The target is large ribosomal subunit protein bL21, from bacteria, and the binder is a nanobody; both chains are numbered sequentially from their first residue.
Target sequence: MYAIIEAGGKQYKVSKDSVIDVEKLGCGPKDEITFDNVLLVANDNEVKIGAPFVLGAKVLAAVTRNFKGRKVLAFKFRRRKSSKSKKGHRQQLSRVKIKEIVLG
Starting binder sequence: QVQLVESGGGLVQAGGSLRLSCAASGRTSSIFYMGWFRQAQGKEREFVATISRRDGRTYYTNSVKGRFTISRDDATNTVYLQMNSLKPEDTAIYYCAASRSYGPAGVYRQEFYNYWGQGTQVTVSS

Predicted complex (target, then binder):
């Protein structure tokens, strides 16, 4: 069984025990959260597709770590101008472990 | 975990106003939604209003729009329900509820909420 969830404008394919890195959630390690923006749930026999969300579906997760990601340049057409900026594009991330996918 | 304590209930005449408060304590960092449900005698608990702690977006049941306003104070982890133009039909036990859900897809449903207060009685006399 897997689900597709939306967080921070991105989609993630997840199963039990998946580890994903999402935009900072504002909570600490060991905090439990729920993703209810579930776009799709699939198992061997059927696929439930949301419109836009699968009603009653939830993905239970625990935050394991908060950290800063890689520095990312914003524009493809721009020559490198100030790659050493302290306010460069290091995205703040939360690492979460998926505990369970629940259907309604 | 998280404890929710309501206050501000009481007896008021129809047309009157009350303000409910709900203070959250404990591990509140993963609480993304706080709001109110109510239960009249002999009826099921129903959604009233909720506010997002992340962006301040508000959600109301239709019967209270224009009369009730939900607000928050992030410094004290407290939400308020300002209830104006009260009607006898608003008589119920009002329960504070909180959710650790990241998004709002189930915000109107009881199963969305992980933590509940003990409730505060609101009685509106005719």
């Amino acid at each position: 069984m897997y689900a597709i969830i939306e967080a921070g404008g991105k989609q993630y394919k997840v199963s039990k025990d998946s580890v994903i890195d999402v935009e900072k959630l504002g909570c600490g390690p060991k905090d439990e959260i729920t993703f209810d923006n579930v776009l799709l749930v699939a198992n061997d026999n059927e696929v439930k597709i949301g419109a836009p969300f699968v009603l009653g579906a939830k993905v239970l997760a625990a935050v394991t770590r908060n950290f800063k990601g890689r520095k990312v340049l914003a524009f493809k057409f721009r020559r490198r101008k100030s790659s050493k900026s302290k306010k460069g594009h290091r995205q703040q991330l939360s690492r979460v472990k998926i505990k369970e996918i629940v259907l309604g | 975990q998280v404890q929710l304590v309501e206050s501000g209930g009481g007896l008021v005449q129809a047309g009157g106003s009350l303000r409910l408060s709900c203070a959250a304590s404990g591990r509140t960092s993963s609480i993304f939604y706080m709001g109110w449900f109510r239960q009249a005698q002999g009826k099921e608990r129903e959604f009233v209003a909720t506010i997002s702690r992340r962006d301040g977006r508000t959600y109301y049941t239709n019967s209270v729009k224009g009369r009730f306003t939900i607000s928050r104070d992030d410094a004290t982890n407290t939400v308020y329900l300002q209830m104006n133009s009260l009607k006898p039909e608003d008589t119920a036990i009002y329960y504070c509820a909180a959710s650790r859900s990241y998004g709002p897809a189930g915000v109107y449903r009881q199963e969305f909420y992980n933590y509940w207060g003990q409730g505060t009685q609101v009685t509106v006399s005719s």
Nobody has made or tested any of the binders discussed here: the structures are computed models, and every effect on binding is a prediction.

Q: I'm deciding whether to order the Y102G mutant of this binder. In the starting design, the binder's Tyr102, in CDR3, rests its ring against the target's Ala7, Leu25 and Phe35, and its backbone hydrogen-bonds with the backbone of Thr34. Is the mutant predicted to bind better or worse than the starting design?

A: Much worse; predicted binding drops sharply, so Tyr102 stays. The model finds no reliable placement for the mutant on the target, so no new contacts can be read. The likely reason is that glycine has no side chain, leaving nothing to cover this largely nonpolar patch.

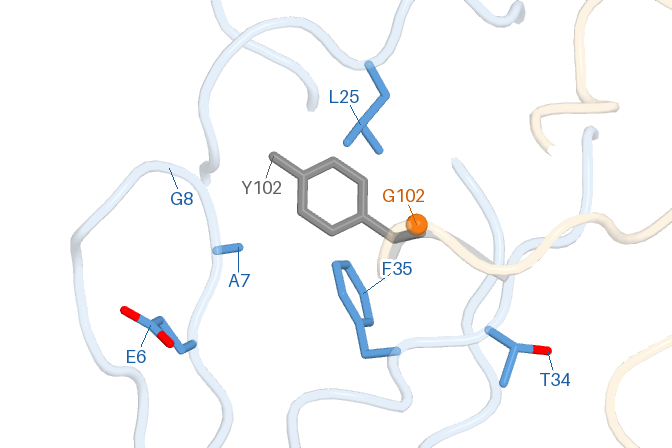
Close-up of Y102G, laid onto the earlier design's pose, with the old side chain in gray, the new residue in orange and target residues including Ala7, Leu25, Thr34 and Phe35 in blue. Only one of the repeated predictions is pictured each time, with dashes for its possible hydrogen bonds; the text follows the consensus of the predictions, so the two can differ.

Q: The binder's Ser101, also in CDR3, makes a hydrogen bond to the target's Asp36. Does S101T render the binder less effective, by prediction, at binding the target?

A: No, more effective. The substitution is kept, and the mutant becomes the best design so far. Thr101 now rests against the target's Thr34 and Asp36. Nearby, the backbone of the binder's Gly103 gains a hydrogen bond to Asn37, while Arg100 loses its contact with Ile33 and the backbone of Glu111 loses its hydrogen bond to Lys58. Threonine's extra methyl group probably helps by filling a little more space while keeping the hydroxyl.

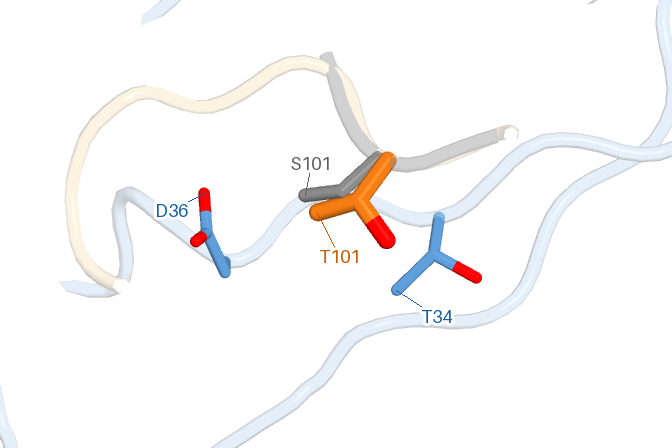
Close-up of S101T beside the target's Thr34 and Asp36.

Q: The binder's Ser30, in CDR1, sits against the target's Asp31. Does the S30A mutant show enhanced predicted affinity over the best design so far?

A: Yes, enhanced. S30A is carried forward alongside S101T. Ala30 touches the target's Cys27 as well as Asp31. The binder's Arg100 also changes partners: its side chain gives up a salt bridge with Glu32 and hydrogen-bonds to that residue's backbone instead. A plausible reason is that small, nonpolar alanine suits the spot beside Cys27 better than polar serine does.

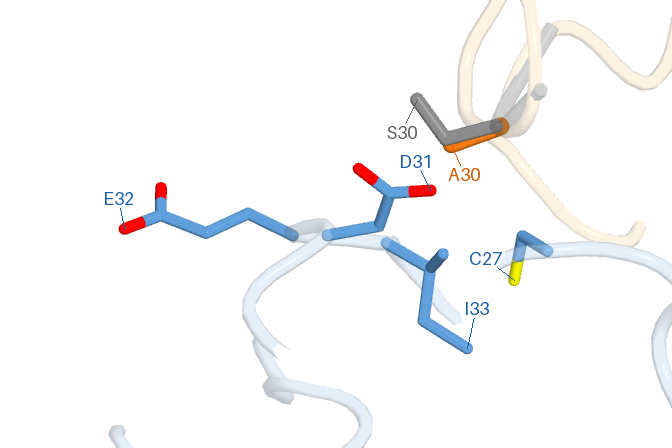
Close-up of S30A, with the target's Cys27, Asp31, Glu32 and Ile33 drawn.

Q: The binder's Arg100, in CDR3, uses its side chain to hydrogen-bond to the backbone of the target's Glu32, and its own backbone pairs with that of Thr34. Would R100W be a step backward for this binder, as modelled?

A: Yes, predicted binding worsens, and by a large margin. Arg100 is retained. Trp100 keeps only slight contact with the target's Glu32, Ile33 and Thr34, and both hydrogen bonds are gone, although the backbone of the binder's Ala105 gains one to Asp36. The substitution trades a positively charged side chain for a bulky, neutral one next to an acidic residue, which probably costs more than the ring can return.

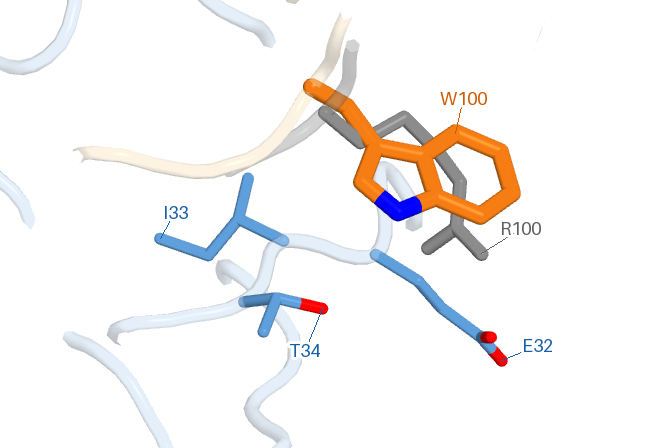
Close-up of R100W near the target's Glu32, Ile33 and Thr34.

Q: I'm weighing up the E111Q mutant. The binder's Glu111, late in CDR3, has only a glancing contact with the target's Lys58. Is the mutant expected to bind better or worse than the best design so far?

A: Neither; it is predicted to be about the same, and Glu111 is left in place. Gln111 has the same light contact with Lys58. Removing a negative charge beside a lysine might be expected to hurt, but the contact is probably too slight for the charge to matter much.

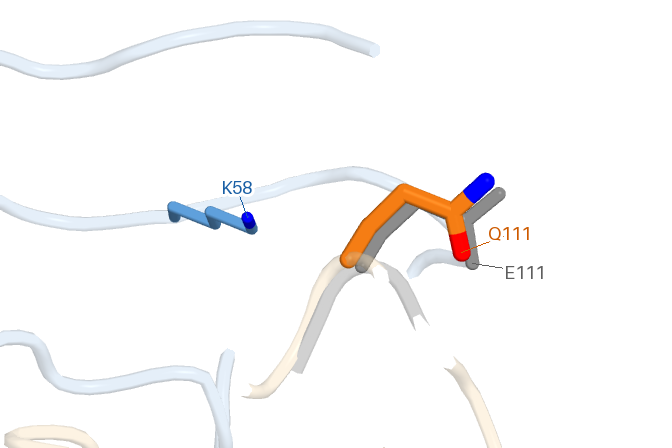
Close-up of E111Q beside the target's Lys58.

Q: Back at position 100, the binder's Arg100 still hydrogen-bonds through its side chain to the backbone of the target's Glu32 and pairs backbone to backbone with Thr34. Does R100Y render the binder less effective in the predictions?

A: Yes, far less effective, so the arginine remains. Tyr100 only brushes the target's Glu32, Ile33 and Thr34, and again both hydrogen bonds vanish while the backbone of Ala105 gains one to Asp36. Tyrosine has a polar hydroxyl, yet it fares as badly as tryptophan. That suggests that what this spot needs is arginine's long, positively charged side chain, not an aromatic ring.

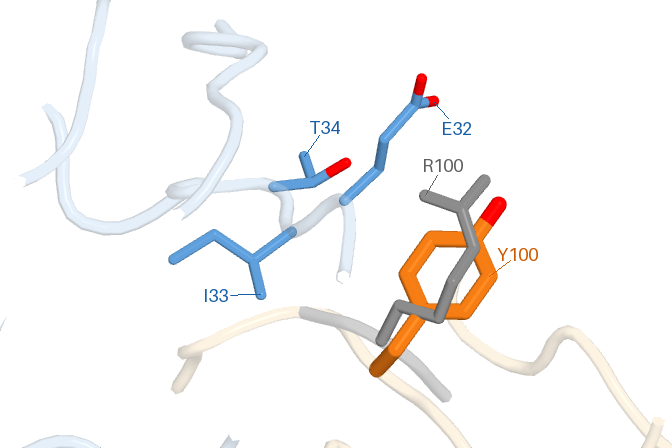
Close-up of R100Y near the target's Glu32, Ile33 and Thr34.

Q: The binder's Ser29, in CDR1, lies against the target's Cys27 and hydrogen-bonds to Asp31. Does the S29Y mutant show enhanced predicted affinity over the best design so far?

A: No, it is greatly diminished, and Ser29 stays. Tyr29 still rests on Cys27, but the hydrogen bond to Asp31 is lost. The bulk of the aromatic ring is a likely culprit, though the listed contacts alone do not settle the matter.

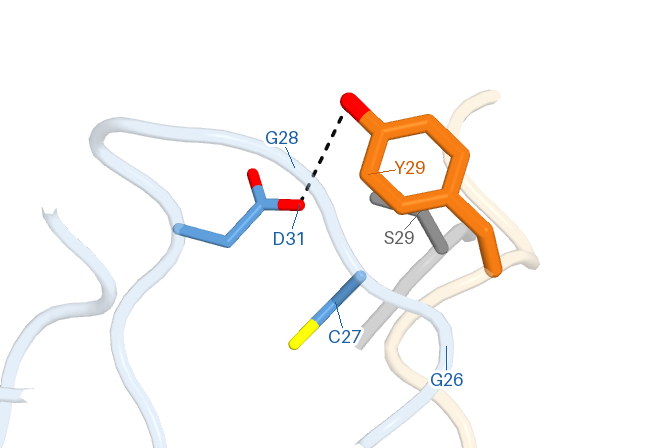
Close-up of S29Y, with the target's Gly26, Cys27, Gly28 and Asp31 drawn.

Q: The binder's Phe32, in CDR1, presses its ring against the target's Leu25 and Ile33. Would F32V be a step backward for this binder, according to the predictions?

A: Yes, a large one, so Phe32 is kept. The model cannot place this mutant on the target with any confidence, and no replacement contacts can be described. Valine is nonpolar too, so polarity is not the problem; more likely, it is too small to cover what the phenylalanine ring covers.

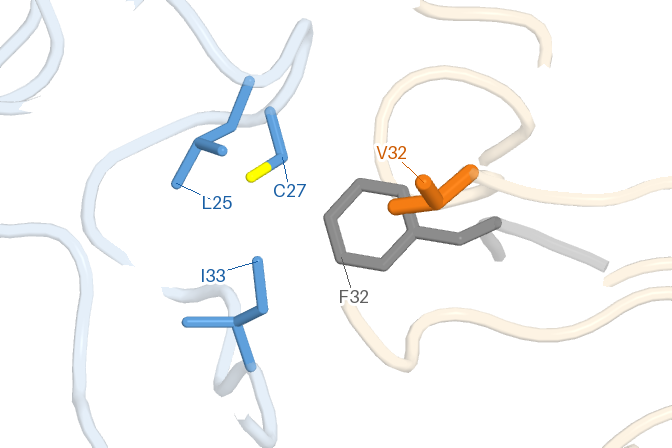
Close-up of F32V near the target's Leu25, Cys27 and Ile33.

Q: I'm considering the Y102R mutant. In the best design so far, the binder's Tyr102 contacts the target's Ala7, Leu25, Phe35 and Asn37, its side chain hydrogen-bonds to the backbone of Gly8, and its backbone pairs with that of Thr34. Is predicted binding better or worse with arginine here?

A: Worse, by a wide margin; Tyr102 is not replaced. As with glycine at this position, the modelled complex has no dependable arrangement, so its contacts cannot be read. Arginine is large, so size alone is not enough. Swapping an aromatic ring for a charged chain probably suits the nonpolar surface of Ala7, Leu25 and Phe35 poorly.

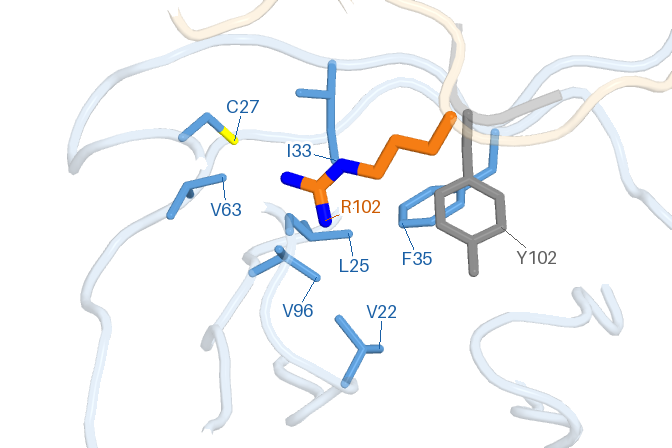
Close-up of Y102R, laid onto the earlier design's pose, with target residues including Leu25, Ile33 and Phe35 drawn.

Q: The binder's Pro104, in CDR3, makes only faint contact with the target's Asp36. Does P104N render the binder less effective, as computed?

A: No, more effective. The mutant becomes the best design so far, with P104N joining S101T and S30A. The side chain of Asn104 hydrogen-bonds to the target's Asn37, and its backbone bonds to both Asp36 and Asn37. The backbone of Ala105 also bonds to those two residues, and the side chain of Arg53 reaches the backbone of Gly26. In exchange, Gly103 loses its backbone bonds to Asp36 and Asn37, and Tyr102 loses its bond to Gly8. Asparagine's polar side chain can hydrogen-bond where proline's cannot, which probably suits this polar edge of the target.

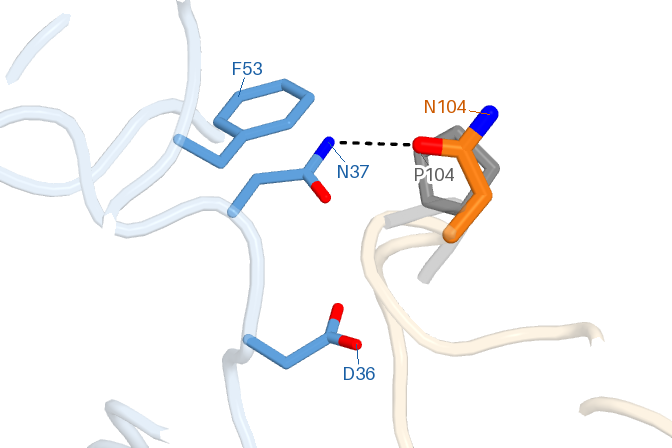
Close-up of P104N near the target's Asp36, Asn37 and Phe53.

Q: The binder's Gly103, in CDR3, lies close to the target's Thr34, Asp36 and Asn37 but touches them only lightly. Does the G103P mutant show enhanced predicted affinity over the best design so far?

A: No, it is strongly diminished, and the glycine is retained. Pro103 keeps just a slight contact with Asn37. Three side-chain hydrogen bonds to the target's backbone disappear elsewhere: Arg27 to Pro29, Arg53 to Gly26 and Arg100 to Glu32. Proline is bulkier and stiffer than glycine, so it probably disturbs how the loop sits.

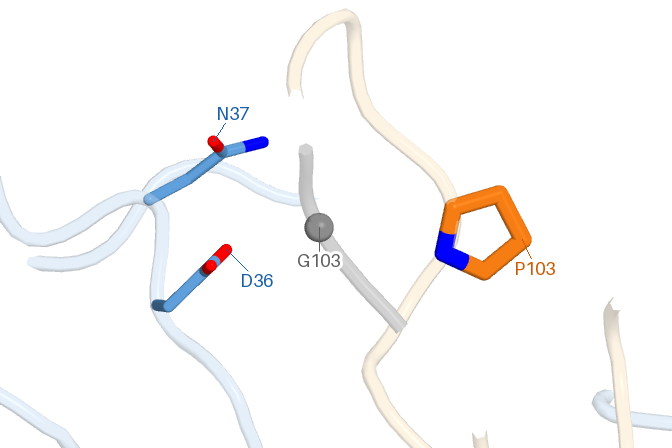
Close-up of G103P beside the target's Asp36 and Asn37.

Q: Position 29 again: the binder's Ser29 touches the target's Cys27 and hydrogen-bonds to Asp31. Would S29K be a step backward for this binder, by prediction?

A: No, more like standing still, and Ser29 remains. Lys29 rests on Cys27 but loses the hydrogen bond to Asp31, just as tyrosine does. Arg27 and Arg53 also lose their side-chain bonds to the backbones of Pro29 and Gly26. Losing the bond to Asp31 is therefore not enough to explain tyrosine's poor result. Lysine's positive charge near acidic Asp31 may offset the losses, though no direct contact between them appears.

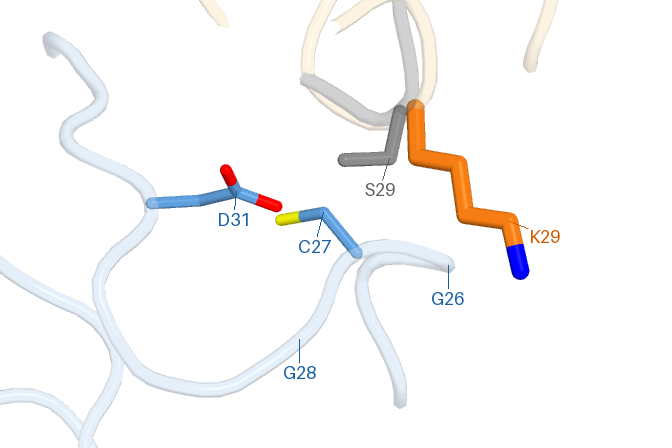
Close-up of S29K, with the target's Gly26, Cys27, Gly28 and Asp31 drawn.

Q: I'm looking at the A30Y mutant. The binder's Ala30, introduced earlier, contacts the target's Cys27 and Asp31. Is tyrosine predicted to bind better or worse here?

A: Neither; predicted binding is about the same, and Ala30 stays. Tyr30 rests on Asp31 but no longer on Cys27, and Arg27 loses its side-chain bond to the backbone of Pro29. Tyrosine's larger surface and polar hydroxyl may make up for those losses, but the contacts do not show how.

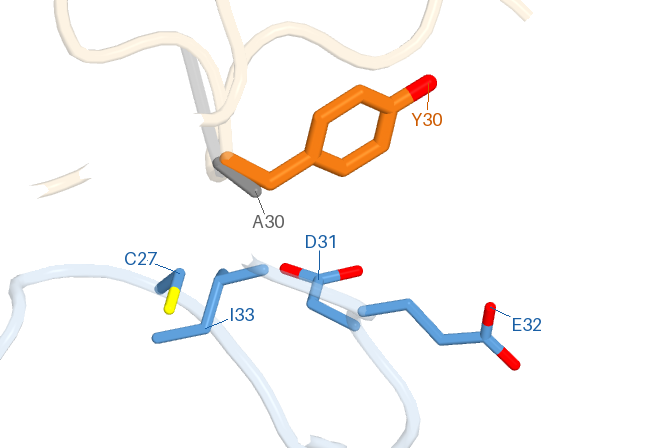
Close-up of A30Y near the target's Cys27, Asp31, Glu32 and Ile33.

Q: The binder's Thr101 sits against the target's Thr34 and Asp36. Does T101Q render the binder less effective in the model's estimate?

A: Yes, much less effective, so Thr101 is kept. Gln101 holds on to Thr34 and Asp36 and even adds Lys58. Around it, however, Arg100 loses its side-chain bond to the backbone of Glu32, and the backbones of Asn104 and Gly106 lose theirs to Asp36; only Gly103 gains one there. The longer side chain probably fits at the expense of its neighbors.

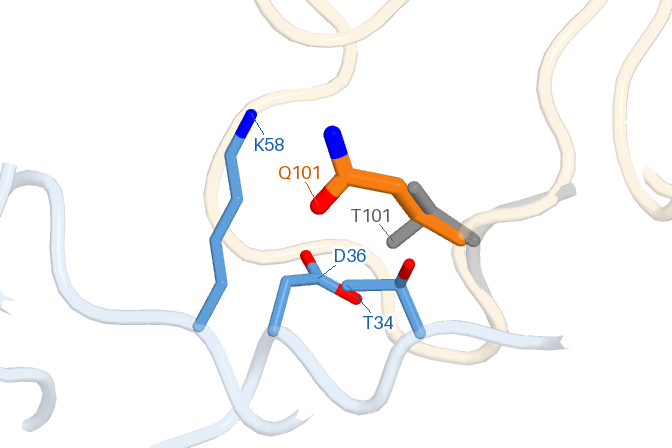
Close-up of T101Q beside the target's Thr34, Asp36 and Lys58.

Q: The binder's Phe32 still covers the target's Leu25 and Ile33. Does the F32D mutant show enhanced predicted affinity over the best design so far?

A: No, it is severely diminished, and Phe32 stays. Asp32 makes no lasting contact with the target. Tyr102 shifts, gaining Ile33 and a side-chain bond to the backbone of Leu25 but losing Ala7, and Arg27 loses its bond to the backbone of Pro29. A small, negatively charged side chain is probably a poor match for nonpolar Leu25 and Ile33.

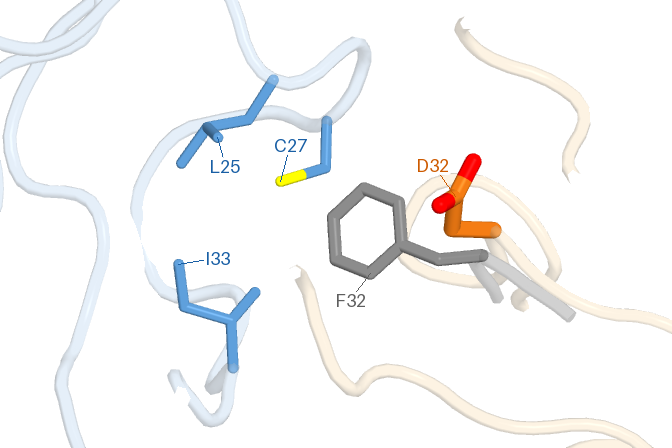
Close-up of F32D near the target's Leu25, Cys27 and Ile33.

Q: The binder's Ala30 touches the target's Cys27 and Asp31. Would A30W be a step backward for this binder, as predicted?

A: Yes, predicted binding worsens greatly, and Ala30 remains. Trp30 leans on Asp31 and Glu32 but leaves Cys27, and Arg27 loses its bond to the backbone of Pro29. Tyrosine shows those same two losses without a penalty, so they do not explain this result. Tryptophan's greater bulk and weaker polarity may be to blame.

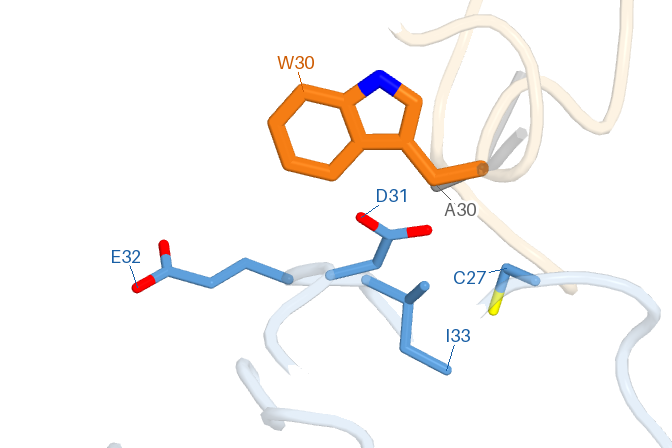
Close-up of A30W near the target's Cys27, Asp31, Glu32 and Ile33.

Q: I'm deciding about the A105L mutant. The binder's Ala105, in CDR3, rests against the target's Asp36 and Phe53, and its backbone hydrogen-bonds to Asp36 and Asn37. Is the mutant expected to bind better or worse than the best design so far?

A: Much worse in the predictions, so Ala105 is retained. Leu105 keeps Asp36 and Phe53 but loses the backbone bond to Asn37, and Asn104 loses all its hydrogen bonds to Asp36 and Asn37. Gains by Phe32, Tyr102 and Gly103 evidently do not compensate. Leucine's extra size probably crowds this stretch of the loop.

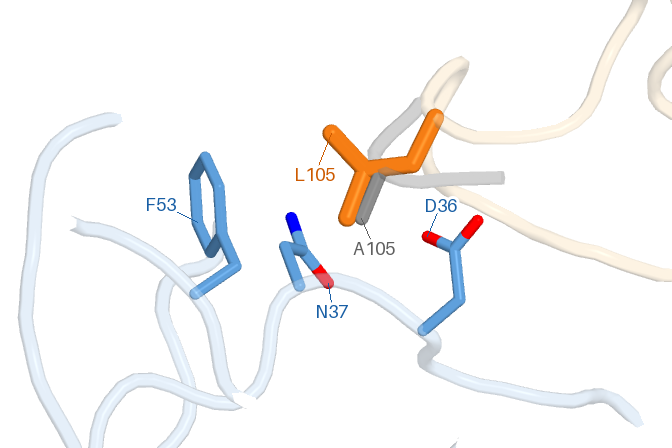
Close-up of A105L near the target's Asp36, Asn37 and Phe53.

Q: Which design finishes as the overall best?

A: The one carrying S101T, S30A and P104N, which is predicted to bind far better than the starting design.
Final binder sequence: QVQLVESGGGLVQAGGSLRLSCAASGRTSAIFYMGWFRQAQGKEREFVATISRRDGRTYYTNSVKGRFTISRDDATNTVYLQMNSLKPEDTAIYYCAASRTYGNAGVYRQEFYNYWGQGTQVTVSS

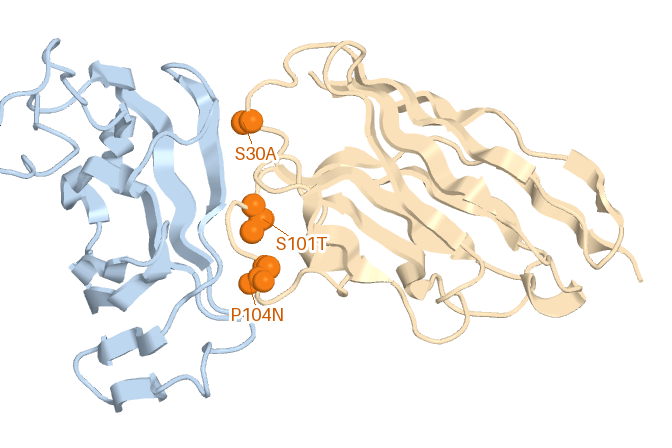
The whole final complex, with the target in pale blue, the binder in pale orange and the side chains changed by S30A, S101T and P104N as orange spheres.

Q: What does this target seem to want from a binder?

A: The predictions favor two aromatic anchors: Phe32 over the target's Leu25 and Ile33, and Tyr102 over Ala7, Leu25 and Phe35. Smaller or charged replacements fail at both. They also favor a long, positively charged arginine at position 100, beside Glu32, where aromatic rings do badly.

Along the target's Thr34, Asp36 and Asn37, compact residues do best: threonine at 101, glycine at 103 and alanine at 105, with glutamine, proline and leucine respectively costing a great deal. Asparagine is favored over proline at 104, though nothing else is tried there.

Near Cys27 and Asp31, position 29 accepts serine or lysine but not tyrosine, while position 30 does equally well with alanine or tyrosine but not tryptophan. Position 111 seems indifferent to its charge. Arg27 and Arg53 also reach the target, but neither is varied, so their importance remains open.